# Mutating a minibinder against a Vagococcus response regulator

The starting design is a 94-residue minibinder that rests two helices against a response regulator from Vagococcus. The structures and binding outcomes described here all come from computation, not experiment.

Target sequence: MNILLVDDEPLARNELSYLLSNIVSVDHITEADSIVEAMNVLKQSDFDVAFLDIQLTQESGLTLARQVKELADPPLIIFATAHDEYAVKAFELEAFDYILKPFEQSRVLEVMTRIERHFHDQRRNVVKNIEGREKPSAKLPIKVDESIYLLAKDDIIMITVVNGQTIITTAQKEYPVSKTLKGLMKKLETPPFLQVHRAFVINLEEVYEIQPWFNQTYQVTMSNGQKVPVSRSYLKTFREILGLDV

Starting binder sequence: SRQRIPDFIEYVKRFGKEVKEIMNAFNSGELEMSAEDQKEMYDFMVDLADDIPDALQIIEEEGIEVSEANLQRFRNDRAFILEEIAKYRARQAQ

Here is the predicted structure of the unmutated complex.
């Protein structure tokens, strides 16, 4: 992978470059300290990934991100910044991910793993997308401790509450979040997200199997093999949406 | 399926515990719940109060080995839930 780093702070840029250089999938790292320099480099070379700071020499990296999106073959955009307040704007610009300063090795590795998976999956899906450009999935910005993730809604298998902790489950990871289940549902489309129990929301597109359970209820097996109860208070809506009338 | 019974017993055990923790926090004032949240919890407690005796019956009928302490936990959880249901109903009658 060819990577562009755009940050006007030399120490932050050097730190991120060091962390990335230890990753086998990284072939080349190009650095820029301004929007002008970044755009000049982008015109001369192709990049797979661009790490952008939002605070650039009294200009916004959000402006750079808009310009990058206009390229014929734009890189994936990762915001790498000290500011957590721009996560919603990063979502609006369809950024791939969002990393807070100071950079942690484990978080940089997570981001790079998600990028590697994205390019691997894109290669596997080329045939089914020949006639149409696949649109980016809508992203959900979440905060987990000191980390911000821009999670693809299509990757969400289910959302649960365990011991008062809301957990978003994907195939790769579980994300403990501070938002309530109710708060998250306000940001998710219904369908495909359906509440089936006070403590469980499922993605209907990730349902593998539905089986009868006790007291005329159901148990749902999700694509990751996890099982979800449907409680009696949610049965009517569940049956109607799934067409489970005999 | 064969996993159906263990899953149900574990469900009742888990949510019996969670309801007690939530309602203890609510009763002490550590947790605030809106009228809507209280109604939702009430509906869930009614459902769970029916599920617990079914789980105990299945344990007995299927010969599932469960310690007397855990059986007593199921009985205590049901008694707690029924008391909380009665408290909610009394508040609604005022």
């Amino acid at each position: 992978m060819n990577i562009l780093l755009v940050d006007d702070e030399p120490l932050a840029r050097n730190e991120l470059s060091y962390l990335l250089s230890n990753i086998v999938s990284v072939d080349h790292i190009t650095e820029a300290d301004s929007i002008v320099e970044a755009m000049n480099v982008l015109k001369q070379s192709d990049f797979d990934v661009a790490f952008l700071d939002i605070q650039l020499t009294q200009e916004s990296g959000l402006t750079l991100a808009r310009q990058v999106k206009e390229l014929a073959d734009p890189p994936l955009i990762i915001f790498a910044t000290a500011h957590d307040e721009y996560a919603v704007k990063a979502f609006e610009l369809e950024a791939f991910d969002y990393i807070l300063k100071p950079f942690e090795q484990s978080r940089v590795l997570e981001v790079m793993t998600r990028i590697e998976r994205h390019f691997h999956d894109q290669r596997r899906n080329v045939v089914k997308n020949i006639e149409g450009r696949e649109k980016p999935s809508a992203k959900l910005p979440i905060k987990v401790d000191e980390s911000i993730y821009l999670l693809a809604k299509d990757d969400i298998i289910m959302i649960t509450v365990v011991n008062g902790q809301t957990i978003i489950t994907t195939a790769q990871k579980e994300y403990p979040v501070s938002k309530t289940l109710k708060g998250l549902m306000k940001k998710l489309e219904t369908p495909p997200f359906l509440q089936v129990h006070r403590a469980f929301v499922i993605n209907l597109e990730e349902v593998y199997e539905i089986q009868p359970w006790f007291n005329q209820t159901y148990q749902v097996t999700m694509s990751n093999g996890q099982k979800v109860p449907v409680s009696r208070s949610y049965l009517k809506t569940f049956r109607e949406i799934l067409g489970l009338d005999v | 399926s064969r996993q159906r019974i263990p899953d149900f017993i574990e469900y009742v055990k888990r949510f019996g515990k969670e309801v007690k923790e939530i309602m203890n926090a609510f009763n002490s004032g550590e947790l605030e719940m809106s009228a809507e949240d209280q109604k939702e919890m009430y509906d869930f407690m009614v459902d769970l109060a029916d599920d617990i005796p079914d789980a105990l019956q299945i344990i007995e009928e299927e010969g599932i080995e469960v310690s007397e302490a855990n059986l007593q936990r199921f009985r205590n959880d049901r008694a707690f839930i029924l008391e909380e249901i009665a408290k909610y109903r009394a508040r609604q009658a005022q």

On the binder's first helix, R4 and F8 lie against target W213 and F214, Y11 against target H197, W213 and P229, and F15 against target H197, A199 and F200. On the second helix, F44 meets target H197 and R198, while acidic side chains pair with target K182, R198 and R232. Throughout, residues numbered below 95 are the binder's, and higher numbers are the target's. Each round mutates the working design, the best so far, and is compared with it.

Round 1. F44M replaces a second-helix ring that packs against target H197 and R198. The mutation is predicted to make the design bind worse. Methionine only grazes both residues, and the salt bridge from E40 to R198 disappears, although D50 gains one to R232. A flexible chain probably cannot reproduce the broad face that a ring offers histidine and arginine. F44 stays.

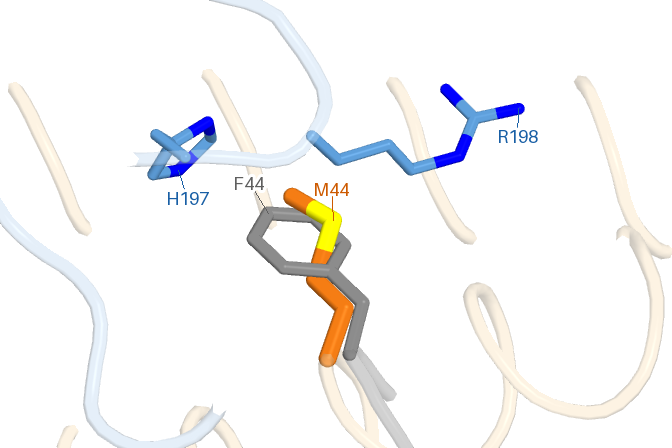
F44M beside target H197 and R198, with the old side chain gray, the new one orange and target residues blue. Each close-up shows one of several predicted models, with close polar atoms joined by dashes; some don't hold up in repeat predictions, and the text doesn't count them.

Round 2. F15M changes the ring lying on target H197, A199 and F200, while E40D shortens the acid that both packs and pairs with R198. Together they are expected to weaken the complex. M15 keeps just a light touch on H197, and D40 retains the salt bridge without the packing. Hydrogen bonds from D7 and R14 also go, while D47 and D50 gain polar contacts. Lost packing at either position could be responsible, and neither mutation is kept.

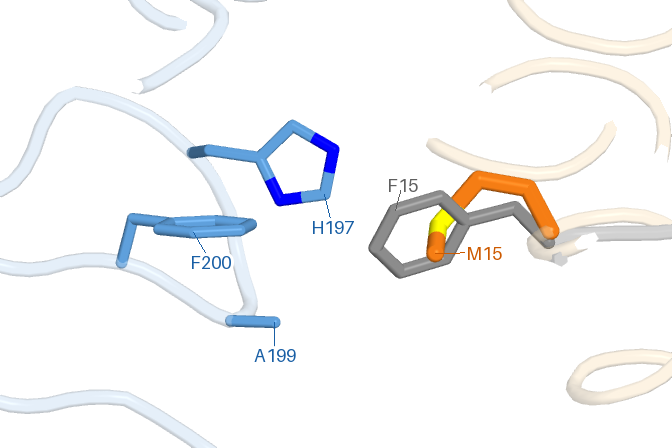
F15M with target H197, A199 and F200.

Round 3. F15L alone puts leucine in place of the ring on target H197, A199 and F200. The prediction is a far worse binder. No reliable pose emerges, so there are no new contacts to read. Leucine is still hydrophobic, which suggests that this patch needs the size or flatness of the ring. F15 stays.

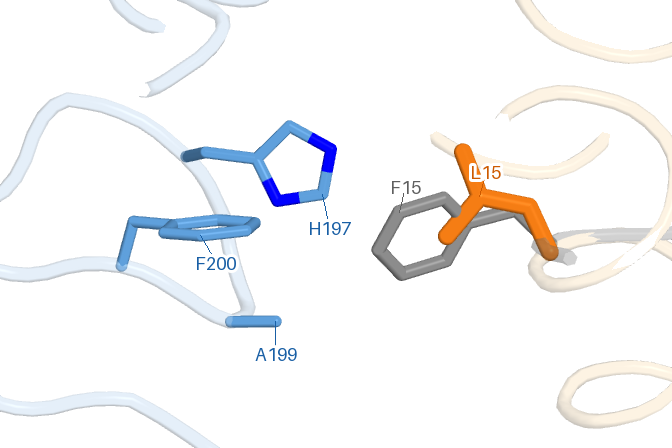
F15L, laid onto the earlier design's pose, with target H197, A199 and F200.

Round 4. E18L alters a first-helix residue that just brushes target N163, and I58E alters a second-helix residue resting on F214. This variant is predicted to bind much more weakly than the working design. Its placement on the target is uncertain. Putting a charge against a phenylalanine is a plausible cost, but E18L may contribute too. Both are dropped.

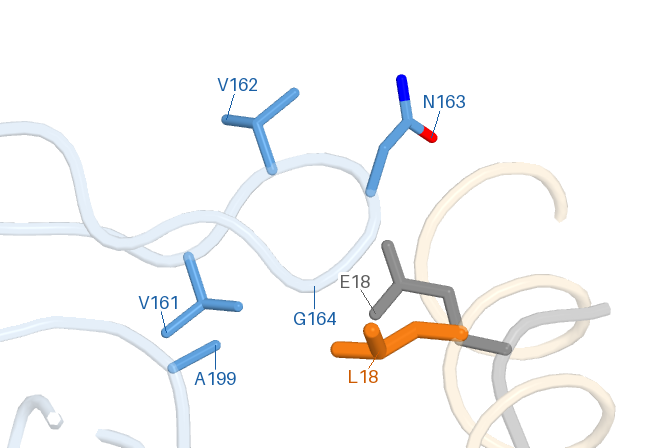
E18L near target V161, V162, N163, G164 and A199.

Round 5. D7E lengthens a first-helix acid that hydrogen-bonds to target Q219 and forms a salt bridge with K227. Predicted binding stays about level. Glutamate keeps both interactions, probably because these long partners can adjust to its reach. New contacts from D47 to S233 and from D50 to R232 bring no clear benefit, and D7 is retained.

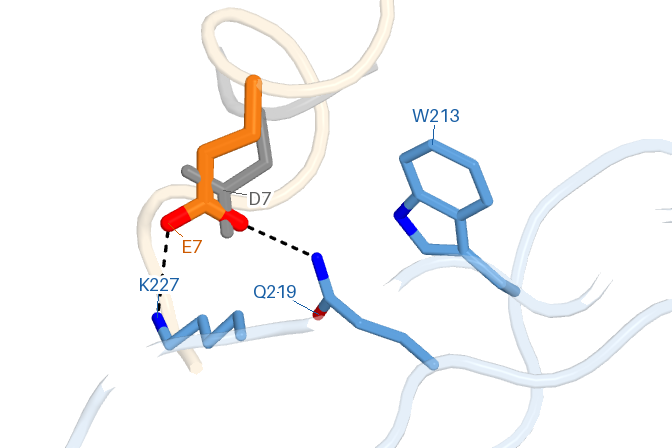
D7E with target W213, Q219 and K227.

Round 6. R14Y replaces a first-helix arginine that hydrogen-bonds to the backbone of target V161. The modelled design binds about as well as before. Tyrosine bonds to the backbone of N163 instead, and D47 again reaches S233. One backbone hydrogen bond seems to substitute for another. The working design keeps R14.

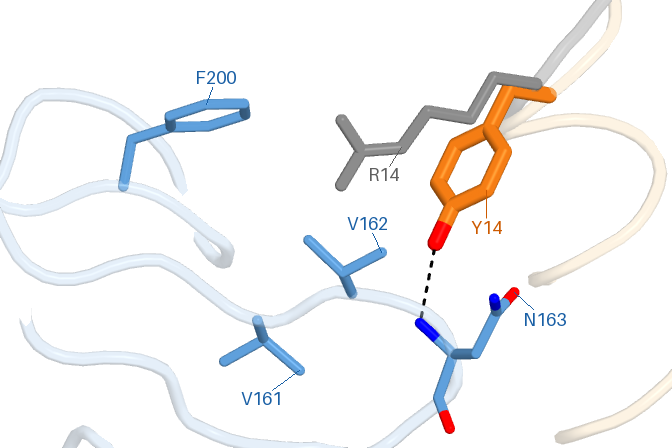
R14Y with target V161, V162, N163 and F200.

Round 7. D51N and D54E change second-helix aspartates that both hydrogen-bond to target N215, with D51 also forming a salt bridge to R232. The pair is expected to strengthen the complex. N51 keeps its bond to N215 but gives up the salt bridge, and E54 trades its hydrogen bond for packing on F214. The longer side chain may cover that ring better, or removing a charge may ease repulsion along this acidic helix. Their contributions cannot be separated, and both enter the working design.

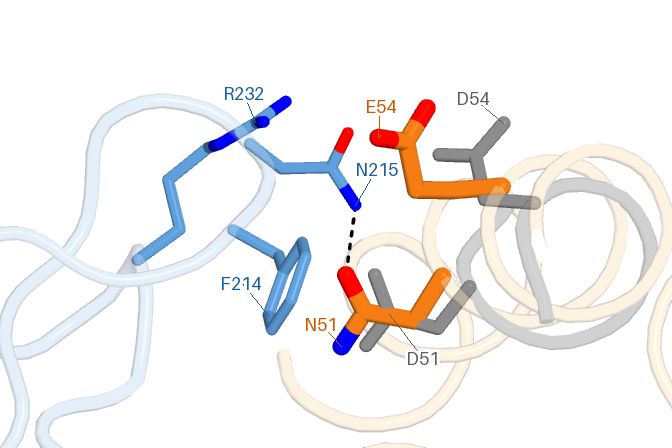
D51N and D54E with target F214, N215 and R232.

Round 8. F8M replaces the ring against target W213 and F214, and D47M replaces a second-helix acid that packs on R232 and hydrogen-bonds to its backbone. The computed result is a much poorer binder, with no dependable pose. Losing aromatic packing or losing an acid beside arginine could each explain it. Neither mutation is carried forward.

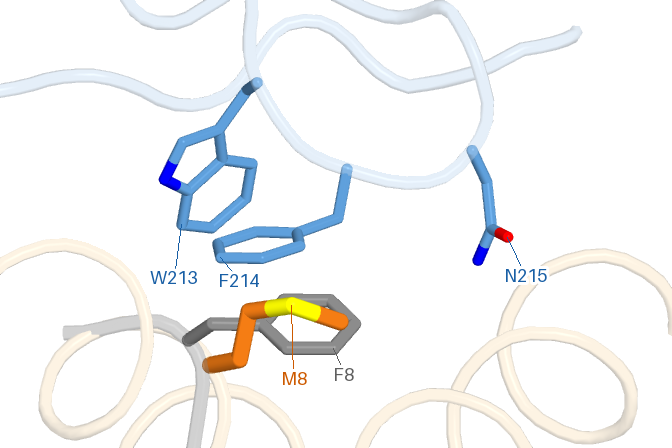
F8M, laid onto the earlier design's pose, with target W213, F214 and N215.

Round 9. D7E returns in the updated working design, where D7 has only its salt bridge to target K227. The variant is about equal to the working design in predicted binding. E7 keeps that bridge and adds a hydrogen bond to Q219. Elsewhere, R4 gains packing on Q211 as Y11 loses it on W213. Either acid appears to serve, and D7 remains.

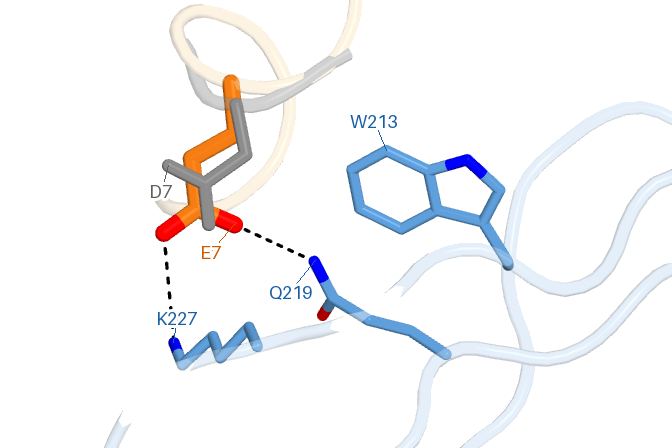
D7E in the updated design, with target W213, Q219 and K227.

Round 10. D37N removes the charge from a second-helix residue that forms a salt bridge with target K182. Predicted binding drops. Asparagine hardly reaches the lysine, and E54 loses its packing on F214. Because the two side chains are similar in size, the missing charge is the likeliest cause. D37 stays.

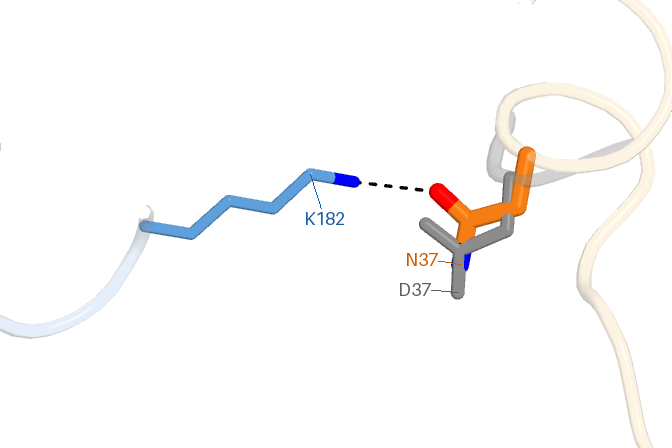
D37N with target K182.

Round 11. R14Y and E40D are combined, changing the arginine bonded to the backbone of target V161 and the glutamate that packs and pairs with R198. They are predicted to make the design bind far worse. Y14 again finds the N163 backbone, while D40 keeps the salt bridge and gains a hydrogen bond to Y234 but no longer packs on R198. R14Y was tolerated in round 6, so suspicion falls on E40D, although it is never tested alone and the design has since changed. Both are discarded.

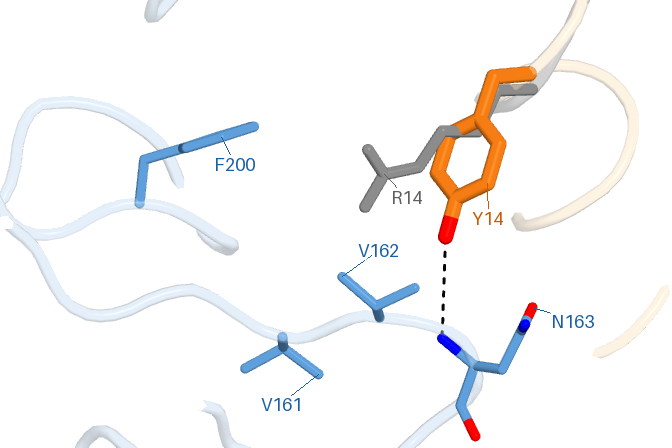
R14Y with target V161, V162, N163 and F200.

Round 12. F44V puts a small, branched side chain in place of the ring on target H197 and R198. This is expected to weaken the complex greatly, and no trustworthy pose is found. Valine probably falls short of the surface that methionine could still graze, and it is also less suited to a helix. F44 is retained.

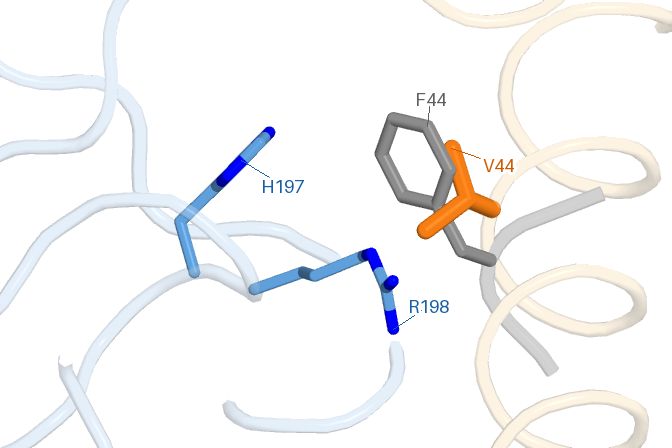
F44V with target H197 and R198.

Round 13. E40A and D47A trim the acids that lie against target R198 and R232, respectively. The prediction is a far weaker binder, without a settled position on the target. Alanine offers these arginines no opposite charge and little packing surface, though the loss cannot be assigned to either site alone. Both acids stay.

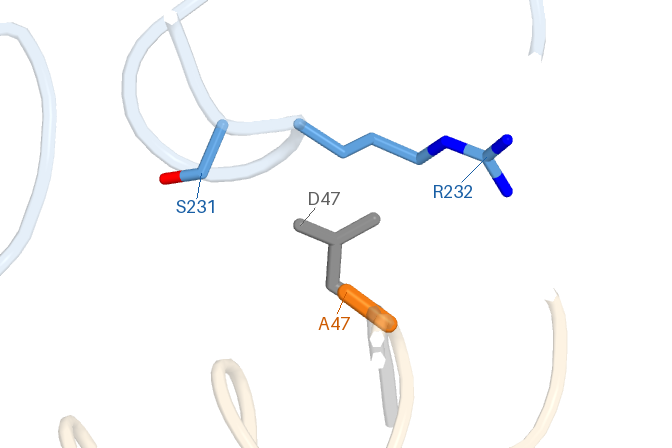
D47A, laid onto the earlier design's pose, with target S231 and R232.

Round 14. R4M and E54N change residues on the first and second helices that both pack on target F214. This variant is predicted to bind much like the working design. M4 covers W213 as well as F214, and N54 exchanges packing for a hydrogen bond to N215. Both positions may be tolerant, or a gain may offset a loss. The working design is unchanged.

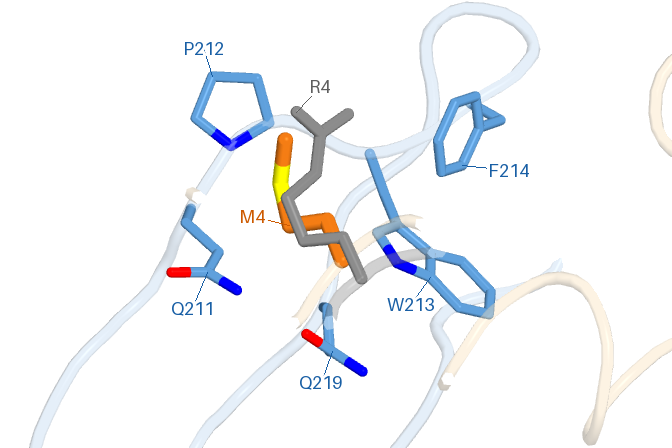
R4M with target Q211, P212, W213, F214 and Q219.

Round 15. P53E replaces a second-helix proline that makes no lasting contact with the target. Predicted binding rises. E53 has no steady contact either, but R4 gains a hydrogen bond to the W213 backbone, D7 packs on W213, and the D50 backbone bonds to N215, while Y11 loses its W213 packing. Proline lacks a backbone NH and constrains a helix, so replacing it may let neighboring residues settle better. P53E joins the working design.

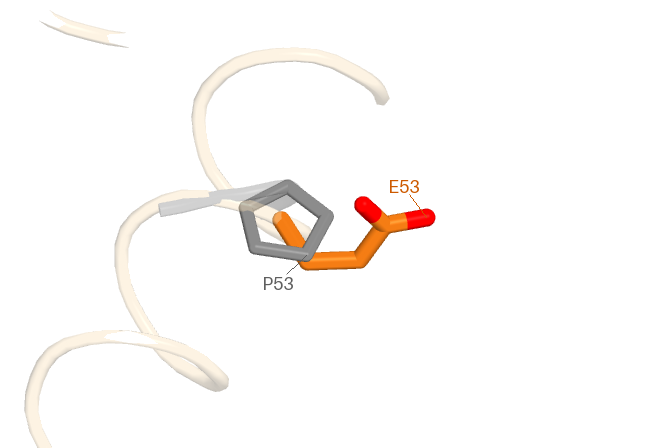
P53E, with the old binder laid onto the new pose and no target residue close enough to draw.

Round 16. F15P replaces the ring on target H197, A199 and F200, and N51V replaces an asparagine that now packs on F214 and hydrogen-bonds to N215. The modelled design binds far worse. It adopts a different pose, with P15 making no steady contact and V51 lying on P136. Proline removes the ring and probably disturbs the first helix, while valine's side chain cannot hydrogen-bond. Either could displace the binder, and neither is kept.

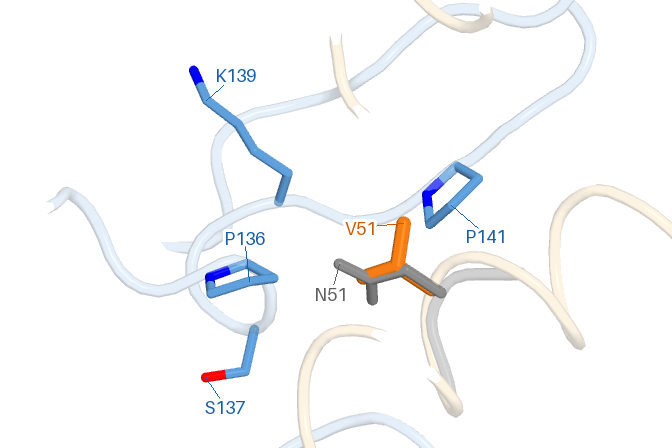
N51V, with the old binder laid onto the new pose, near target P136, S137, K139 and P141.

Round 17. E53Q neutralizes a glutamate that has no steady target contact. The complex is expected to remain about as strong. Glutamine also stays clear of the target, suggesting that the gain in round 15 comes from removing proline rather than adding charge. E53 is retained.

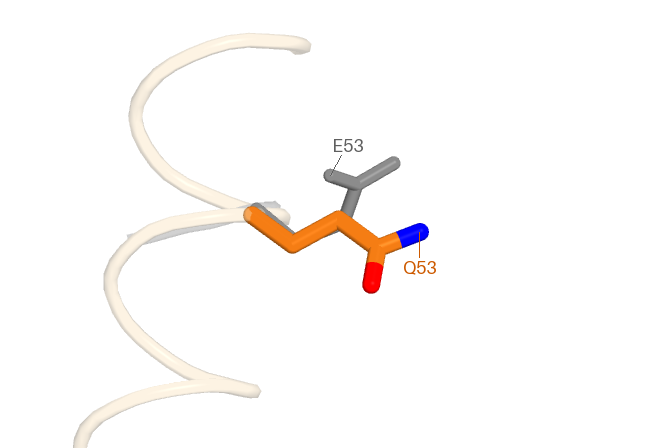
E53Q, with no target residue close enough to draw.

The best design overall is the one from round 15, carrying D51N, P53E and D54E. Its modelled interface is confident, and it is predicted to bind far better than the start.

Final binder sequence: SRQRIPDFIEYVKRFGKEVKEIMNAFNSGELEMSAEDQKEMYDFMVDLADNIEEALQIIEEEGIEVSEANLQRFRNDRAFILEEIAKYRARQAQ

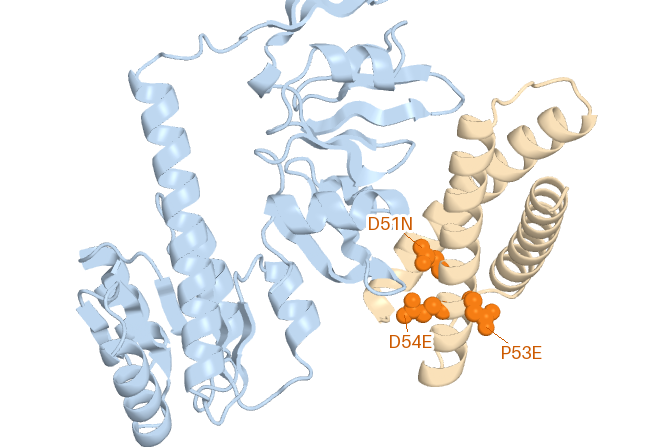
The final complex, with the target pale blue, the binder pale orange and the side chains that differ from the start as orange spheres.

The predictions favor a binder that covers two patches on this target. At the patch from H197 to F200, they favor phenylalanine at binder positions 15 and 44, where the non-aromatic replacements tried all fare worse. Y11 also packs and hydrogen-bonds there, but is never varied. At target W213 and F214, the final model uses R4, I5, F8, A55 and I58 for packing, with polar N51 and E54 reaching both F214 and N215. The case for keeping F8 and I58 rests on paired mutations.

Around these patches, the predictions favor acids facing the target's basic residues: aspartate or glutamate at 7 for K227 and, less certainly, glutamate at 40 for R198 and aspartate at 47 for R232. They also favor aspartate at 37, although its bridge to K182 is not among the final model's contacts. Position 14 can take arginine or, on its own, tyrosine, and position 53 suits glutamate or glutamine. The choices to avoid are shrinking the interface rings, stripping away these acids and leaving proline at position 53.